The target is PDZ and LIM domain protein 4-like, from Bombus.

Target sequence: MDVDIKLSRSSNQAWGFRLSGGADFSFPMTVVRVSLGGLADQAGLKAGDIVTKVNGEAIQHLRHCEVRERLVNSGNEIMLSVVRNLKFKRAV

Starting nanobody, numbered sequentially along the chain: DVQLVESGGGLVQPGGSLRLSCAASESVIRRYFMAWYRQGPGEQRELVAVIARDGNTGYADSVKGRFTISRDNAKNMVYLLMSNLRPEDTAVYYCNRLAYGPWGQGTQVTVSS

This is the structural model for those sequences.
Amino acid sequence: MDVDIKLSRSSNQAWGFRLSGGADFSFPMTVVRVSLGGLADQAGLKAGDIVTKVNGEAIQHLRHCEVRERLVNSGNEIMLSVVRNLKFKRAV
Amino acid sequence: DVQLVESGGGLVQPGGSLRLSCAASESVIRRYFMAWYRQGPGEQRELVAVIARDGNTGYADSVKGRFTISRDNAKNMVYLLMSNLRPEDTAVYYCNRLAYGPWGQGTQVTVSS
Repeated sequence: MDVDIKLSRSSNQAWGFRLSGGADFSFPMTVVRVSLGGLADQAGLKAGDIVTKVNGEAIQHLRHCEVRERLVNSGNEIMLSVVRNLKFKRAV
Repeated sequence: DVQLVESGGGLVQPGGSLRLSCAASESVIRRYFMAWYRQGPGEQRELVAVIARDGNTGYADSVKGRFTISRDNAKNMVYLLMSNLRPEDTAVYYCNRLAYGPWGQGTQVTVSS
């Protein structure tokens, strides 16, 4: 089951999360850091969340840079659909 | 689009084993993360296991060490080998491209004495 996390900002302030993974990695697009008290934290995003969709569109087939570009191109509103409670062995 | 058909479920005693199969209609699945989900009675569907195209795997804590996801890209198949089954593993099991696209009908696994 996906959890939908909506983020809004009024300018180019930081969303407050970091991603790793993607179709070019050994693990899917995954939130690896959430800044305490930042926009992502306040919206309920958590470290370990696997991102399955951006703005309702599946991203699991996209390379890391393609997902980042989609986020950059989404301006000041994004919705992330995430899956929780599963852990990958991380590639080095 | 890609169609996924789950099979291999059944009734099994606690401690038993089953191997679930997921047949894909197209070879394109070899380029995707593939996953098994399950939905128990009155529960929401939960992610159980994921396999990357290079064979790296991830498991929910509740099944780690007991379940093994694997894939055979030449046959367009994904498998879930379930060992040491427990009553709480009772669910309908679904394979999916990590929540991409429509869900199949699933295959029922029932663990009961």

All structures here, and all judgments of whether an edit raises, lowers or preserves binding, are computed rather than measured.

## Candidate 1

Is L to M at position 98, in the binder's CDR3, harmful or helpful? Helpful, the prediction says. Leucine rests against the target's P28, whereas methionine lies against its Q60, as the binder's Y100 now does too. A flexible, unbranched side chain may fit better beside that glutamine. This candidate becomes the template, the design on which further edits are made.

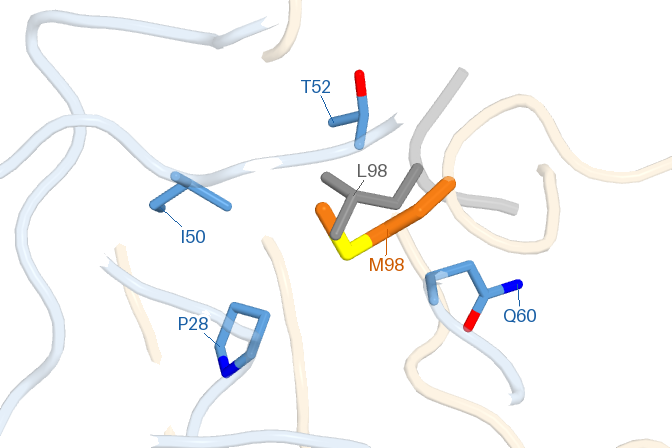
L to M at binder position 98, with the old side chain gray, the new one orange, and target residues, including P28 and Q60, blue. Only one of the repeated predictions is pictured each time, with dashes for its possible hydrogen bonds; only those that persist from model to model count as bonds in the text.

## Candidate 2

Would you expect Y to H at position 32 (CDR1), with T to R at 57 (CDR2), to loosen the binder's hold? No, the predicted hold tightens. The smaller histidine only grazes the target's H61, on which tyrosine rested, and arginine keeps threonine's backbone hydrogen bond with target K89. The binder's N56 gains contact with target R90, while its R97 and Y100 let go of target Q60. These mixed changes do not clearly explain the gain or single out either edit. Both enter the template.

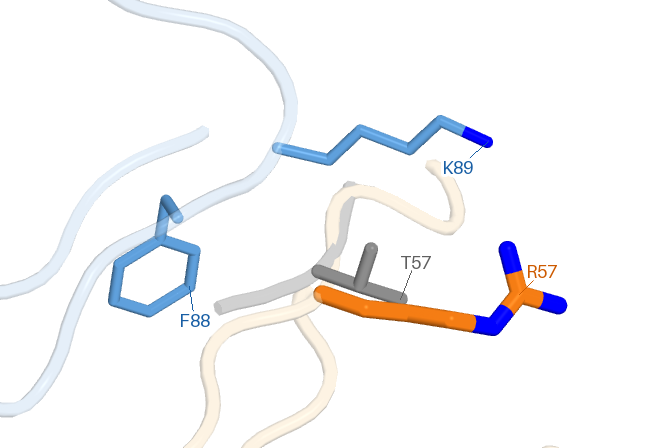
T to R at binder position 57, beside target F88 and K89.

## Candidate 3

Does M back to L at position 98 do anything to binding at all? Yes, it greatly weakens predicted binding. Leucine touches both P28 and Q60 on the target, where methionine touches Q60, so the contacts alone do not explain the drop. The branched shape may fit less comfortably, consistent with the first candidate. M98 stays.

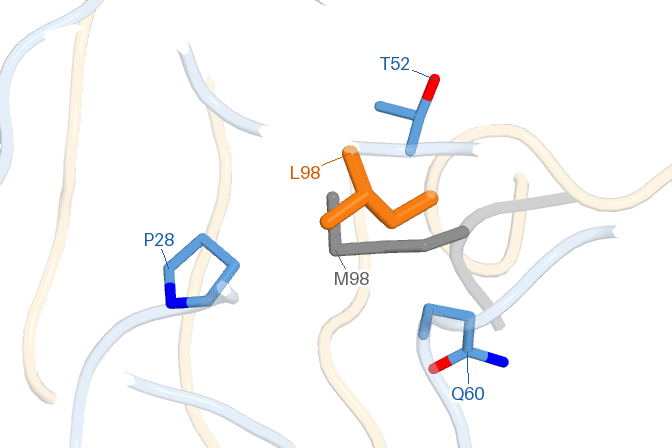
M to L at binder position 98, with target P28, T52 and Q60.

## Candidate 4

Is N to S at position 56 (CDR2), with M to L at 98, harmful or helpful? Very harmful, according to the model. Asparagine hydrogen-bonds to the backbone of target S26 and R90; the shorter serine bonds to target A91 instead. Binder A52 also leaves target S26, and binder Y100 leaves target H61. Leucine gains a backbone hydrogen bond to target Q60, but it is already costly alone, so serine's share is unclear. The template stands.

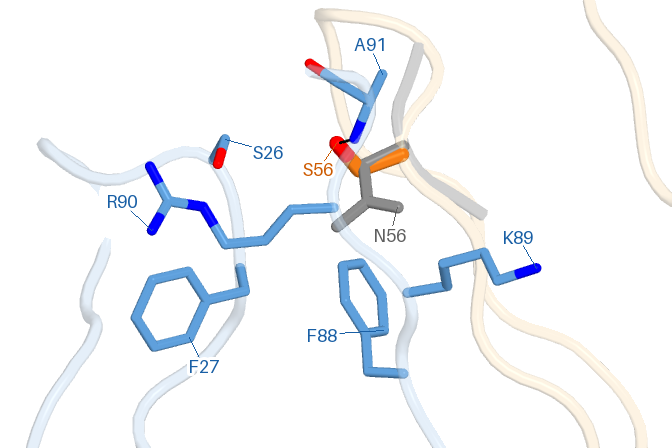
N to S at binder position 56, near target S26, F88, R90 and A91.

## Candidate 5

Would you expect F to V at position 33 (CDR1), with Y to D at 59 (CDR2), to loosen the hold? Yes, the computed hold loosens sharply. The model can no longer place the binder reliably. F33 lies against the target's G22, S26, F27 and P28, a loop surface that little valine probably cannot cover. Y59 shares a backbone hydrogen bond with target K87, and its replacement may also contribute. Neither edit is kept.

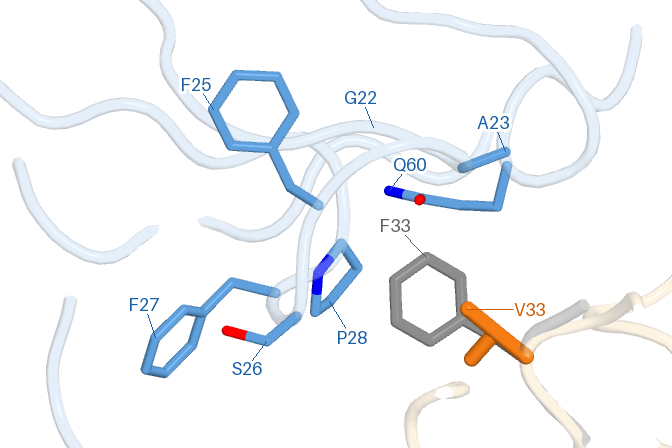
F to V at binder position 33, laid onto the template's pose beside target G22, S26, F27 and P28.

## Candidate 6

Does R to E at position 53, with N to S at 56, both in CDR2, affect binding at all? Yes, predicted binding is much weaker. Arginine brushes the target's A23 and D24, whereas glutamate finds no lasting contact, perhaps repelled by the acidic D24. Serine again trades the bonds to target S26 and R90 for one to A91. Binder A52 and D54 leave target S26, and binder V50 leaves target L86, suggesting a wider loosening of CDR2. The template is unchanged.

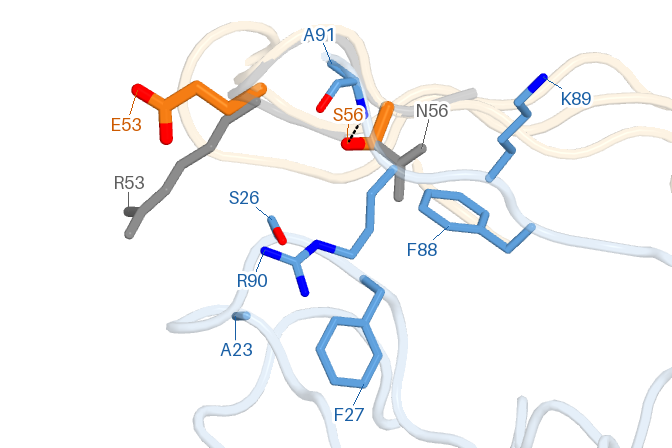
R to E at binder position 53 and N to S at 56, with target A23, S26, R90 and A91.

## Candidate 7

Is D to S at position 54 (CDR2), with Y to H at 100 (CDR3), harmful or helpful? Strongly harmful, as modelled. Aspartate rests on target S26 and forms a salt bridge with target R90. Uncharged serine loses the bridge and hardly reaches S26, and binder N56 loses its bond to R90 too. Histidine keeps tyrosine's contact with target H61, making position 54 the likelier cause, though it is not tested alone. Both edits are dropped.

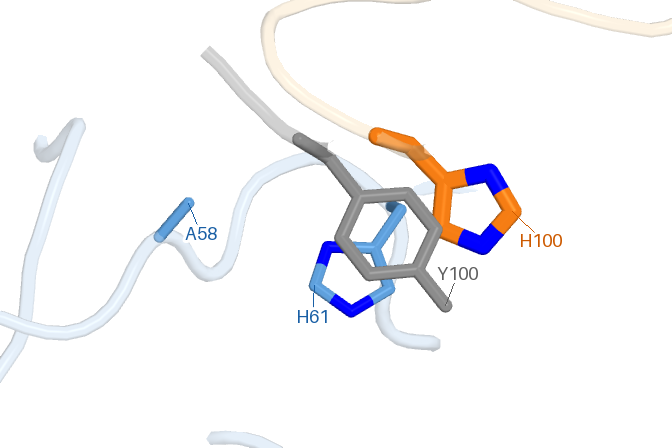
Y to H at binder position 100, beside target A58 and H61.

## Candidate 8

Would you expect N to R at position 56 to loosen the hold? Yes, the prediction has it loosening greatly. No dependable binding arrangement emerges. Asparagine's compact amide bonds to the backbone of target S26 and R90 while lying against F88. Arginine is probably too long for that spot, and would bring positive charge near R90. N56 stays.

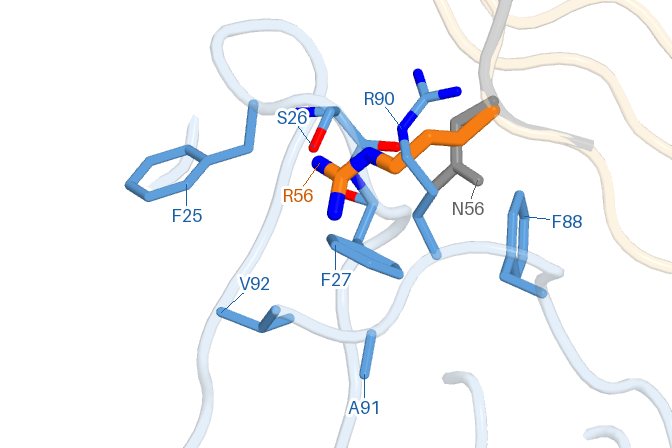
N to R at binder position 56, laid onto the template's pose among target S26, F88 and R90.

## Candidate 9

Do F to L at position 33, N to Q at 56 and Y to N at 59 do anything to binding? Yes, they weaken it severely in the prediction. The binder's placement becomes uncertain. Leucine lacks the flat ring that covers the target's G22 and S26 to P28, and glutamine may overshoot asparagine's backbone partners. With position 59 also changed, the cause cannot be narrowed down. None carries forward.

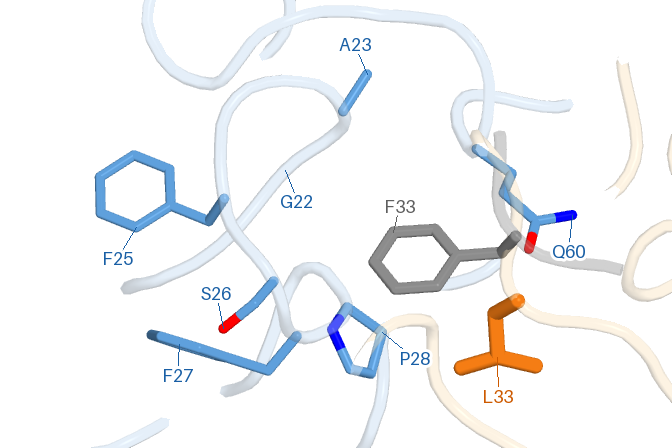
F to L at binder position 33, near target G22, S26, F27 and P28.

## Candidate 10

Is G to T at position 58, in CDR2, harmful or helpful? Very harmful, the computation suggests. The model finds no convincing way to seat the binder. Glycine skims the target's L86, K87 and F88, and threonine, which branches close to the backbone, may be too bulky for that gap. The template keeps glycine.

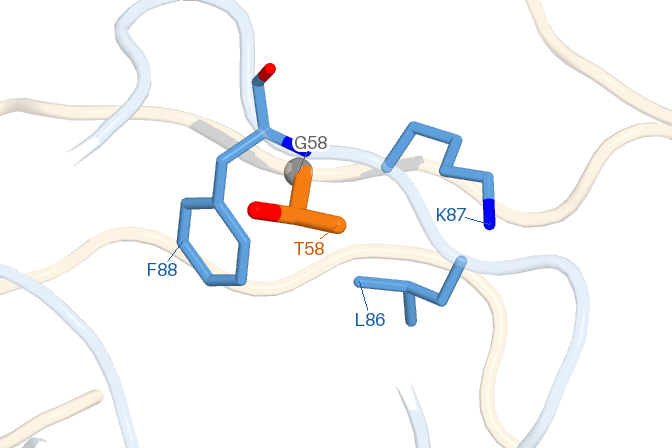
G to T at binder position 58, laid onto the template's pose beside target L86, K87 and F88.

## Candidate 11

Would you expect G to F at position 55 (CDR2), N to G at 56 and Y to L at 100 to loosen the hold? Yes, the modelled hold is much looser. Glycine at 56 gives up asparagine's hydrogen bonds. Phenylalanine merely brushes target A91, as its predecessor did R90, and leucine contacts target A58 instead of H61. Binder A52 shifts from target S26 to F88, and binder R53 and R97 gain hydrogen bonds to target A23 and Q60, evidently without making up the loss. The template remains.

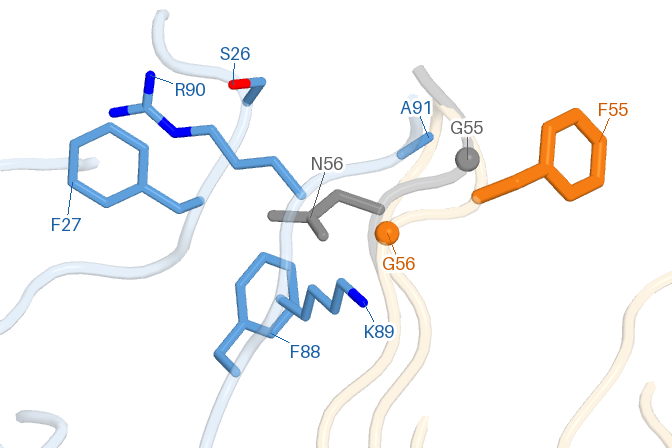
G to F at binder position 55 and N to G at 56, near target S26, F88, R90 and A91.

## Candidate 12

Does F to M at position 33, with G to Q at 55, change binding at all? Yes, computed binding falls steeply. The binder has no trustworthy position on the target. Methionine is hydrophobic but lacks the rigid face that F33 lays on the target's loop. G55 hardly touches target R90, yet may help CDR2 turn, so either edit could matter. Neither is retained.

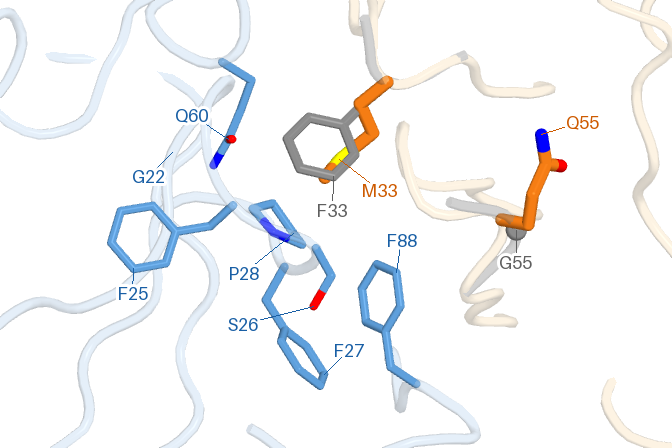
F to M at binder position 33 and G to Q at 55, laid onto the template's pose near target G22, S26, F27 and P28.

## Candidate 13

Is R to N at position 31, with F to W at 33, both in CDR1, harmful or helpful? Severely harmful, by prediction. The model cannot say with confidence how the partners meet. R31 only grazes target A23, so suspicion falls mainly on tryptophan, whose double ring may not fit where phenylalanine sits against target F27 and P28. The template is kept.

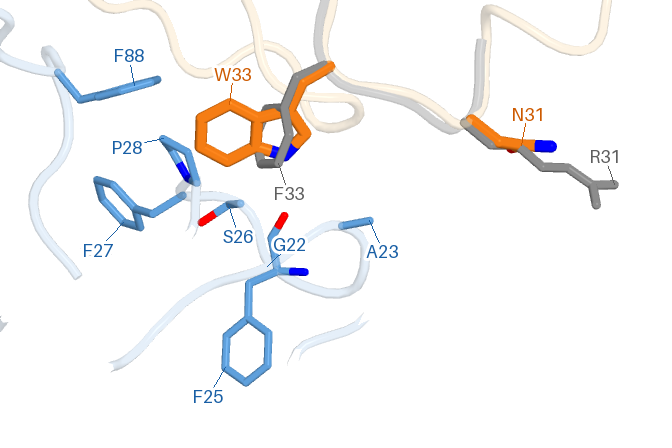
R to N at binder position 31 and F to W at 33, beside target G22, A23, F27 and P28.

## Candidate 14

Would you expect G to A at position 58, Y to L at 59 and Y to D at 100 to loosen the hold? No, it is predicted to tighten. Alanine settles against target L86 and F88, its methyl group plausibly filling a gap too small for threonine. Leucine loses tyrosine's backbone bond with target K87 and just brushes N85 and L86. Aspartate exchanges tyrosine's contact with target H61 for a hydrogen bond to the backbone of target A58.

Binder F33 also reaches target A23, while binder N56 and R57 release target R90 and K89, so those links near the target's end appear dispensable. The gain belongs to the edits as a group, and all three enter the template.

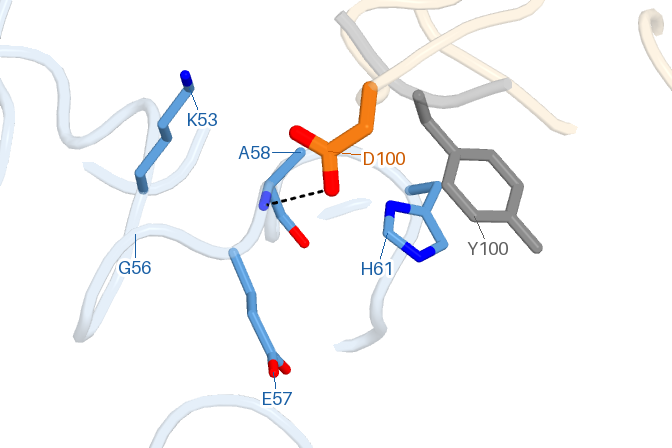
Y to D at binder position 100, with target K53, E57, A58 and H61.

## Candidate 15

Do F to Y at position 33, R to N at 57 and D to T at 100 do anything to binding? Yes, they greatly reduce it in the model. Tyrosine hydrogen-bonds to the backbone of target G22, F25 and F27, but no longer rests on G22 and A23. Threonine touches target H61 and loses aspartate's bond to target A58, while position 57 stays marginal. Burying a hydroxyl may cost more than its bonds repay, or the loss at 100 may dominate. The template is unchanged.

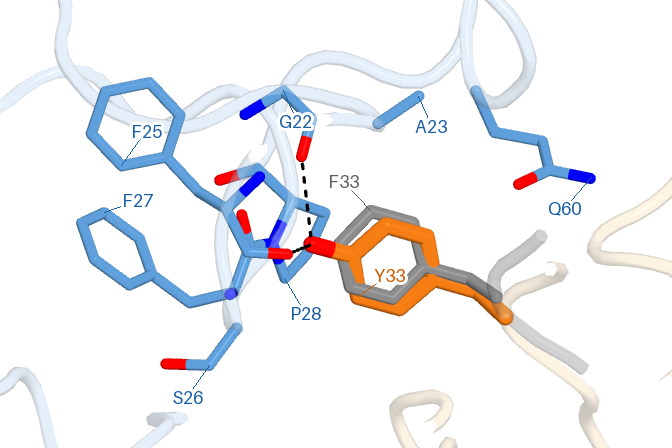
F to Y at binder position 33, among target G22, F25, F27 and P28.

## Candidate 16

Is combining F to I at position 33, N to Q at 56 and R to L at 97 (CDR3) harmful or helpful? Very harmful, on the computed evidence. No reliable complex results. R97 scarcely meets target H61, so the likelier causes are losing the ring at 33 and lengthening the side chain that bonds to target S26. All three edits are discarded.

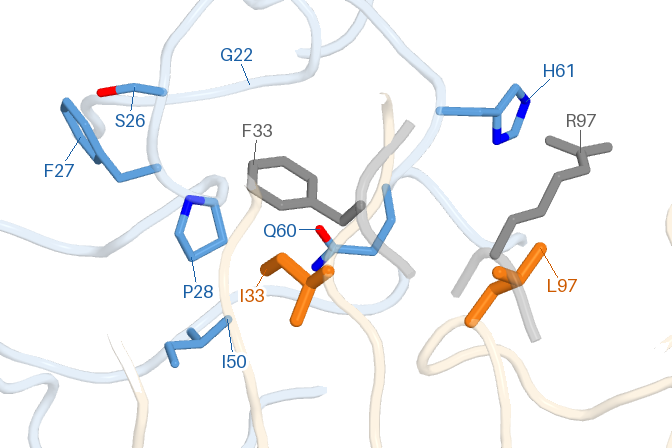
F to I at binder position 33 and R to L at 97, near target F27, P28, Q60 and H61.

## Candidate 17

Would you expect L back to Y at position 59 to loosen the hold? Yes, the predicted hold loosens. Tyrosine, like leucine, only brushes target N85 and L86, and the earlier bond with target K87 does not return. Binder D100 swaps its hydrogen bond to target A58 for a salt bridge with target K53. The local contacts do not explain the decline, but leucine is favored in this setting and stays.

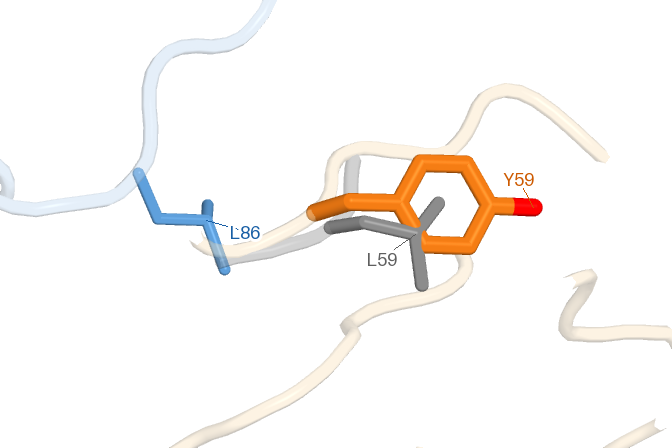
L to Y at binder position 59, beside target L86.

## What the predictions favor

The best design overall is candidate 14, predicted to bind far better than the starting nanobody, with a confidently modelled interface. It carries H32, R57, A58, L59, M98 and D100.

Final sequence: DVQLVESGGGLVQPGGSLRLSCAASESVIRRHFMAWYRQGPGEQRELVAVIARDGNRALADSVKGRFTISRDNAKNMVYLLMSNLRPEDTAVYYCNRMADGPWGQGTQVTVSS

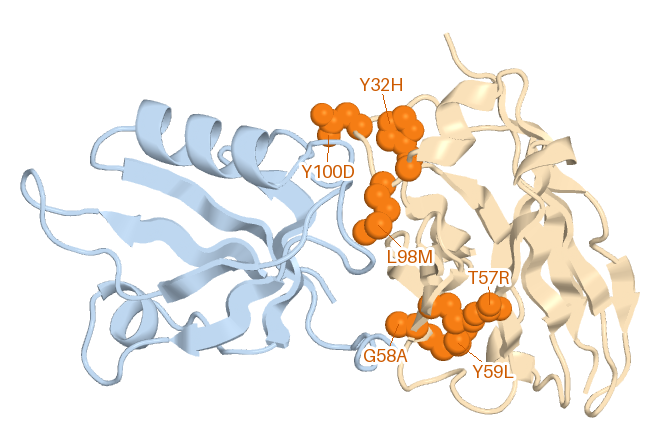
The whole final complex, with the target pale blue, the binder pale orange and side chains that differ from the start as orange spheres.

On the target's loop from G22 to P28, the predictions favor phenylalanine at binder position 33. Every candidate replacing it fares much worse, though always alongside other edits. Beside it, they favor the compact N56, bonding to the backbone of target S26, with binder D54 against S26 and binder R53 near the acidic target D24.

The target's hydrophobic L86 and F88 are covered by binder L47, V50 and A58, with binder D61 bonding to the backbone of target N85. Position 58 appears to need a very small side chain, and leucine beats tyrosine at 59. Against target Q60, flexible methionine beats leucine at 98, while binder D100 offers a hydrogen-bond acceptor to the backbone of target A58.

The predictions argue against arginine at 56, threonine at 58 and, less directly, any replacement tried at 33. They also warn against choosing a design for extra contacts or hydrogen bonds alone, since these can accompany weaker modelled binding.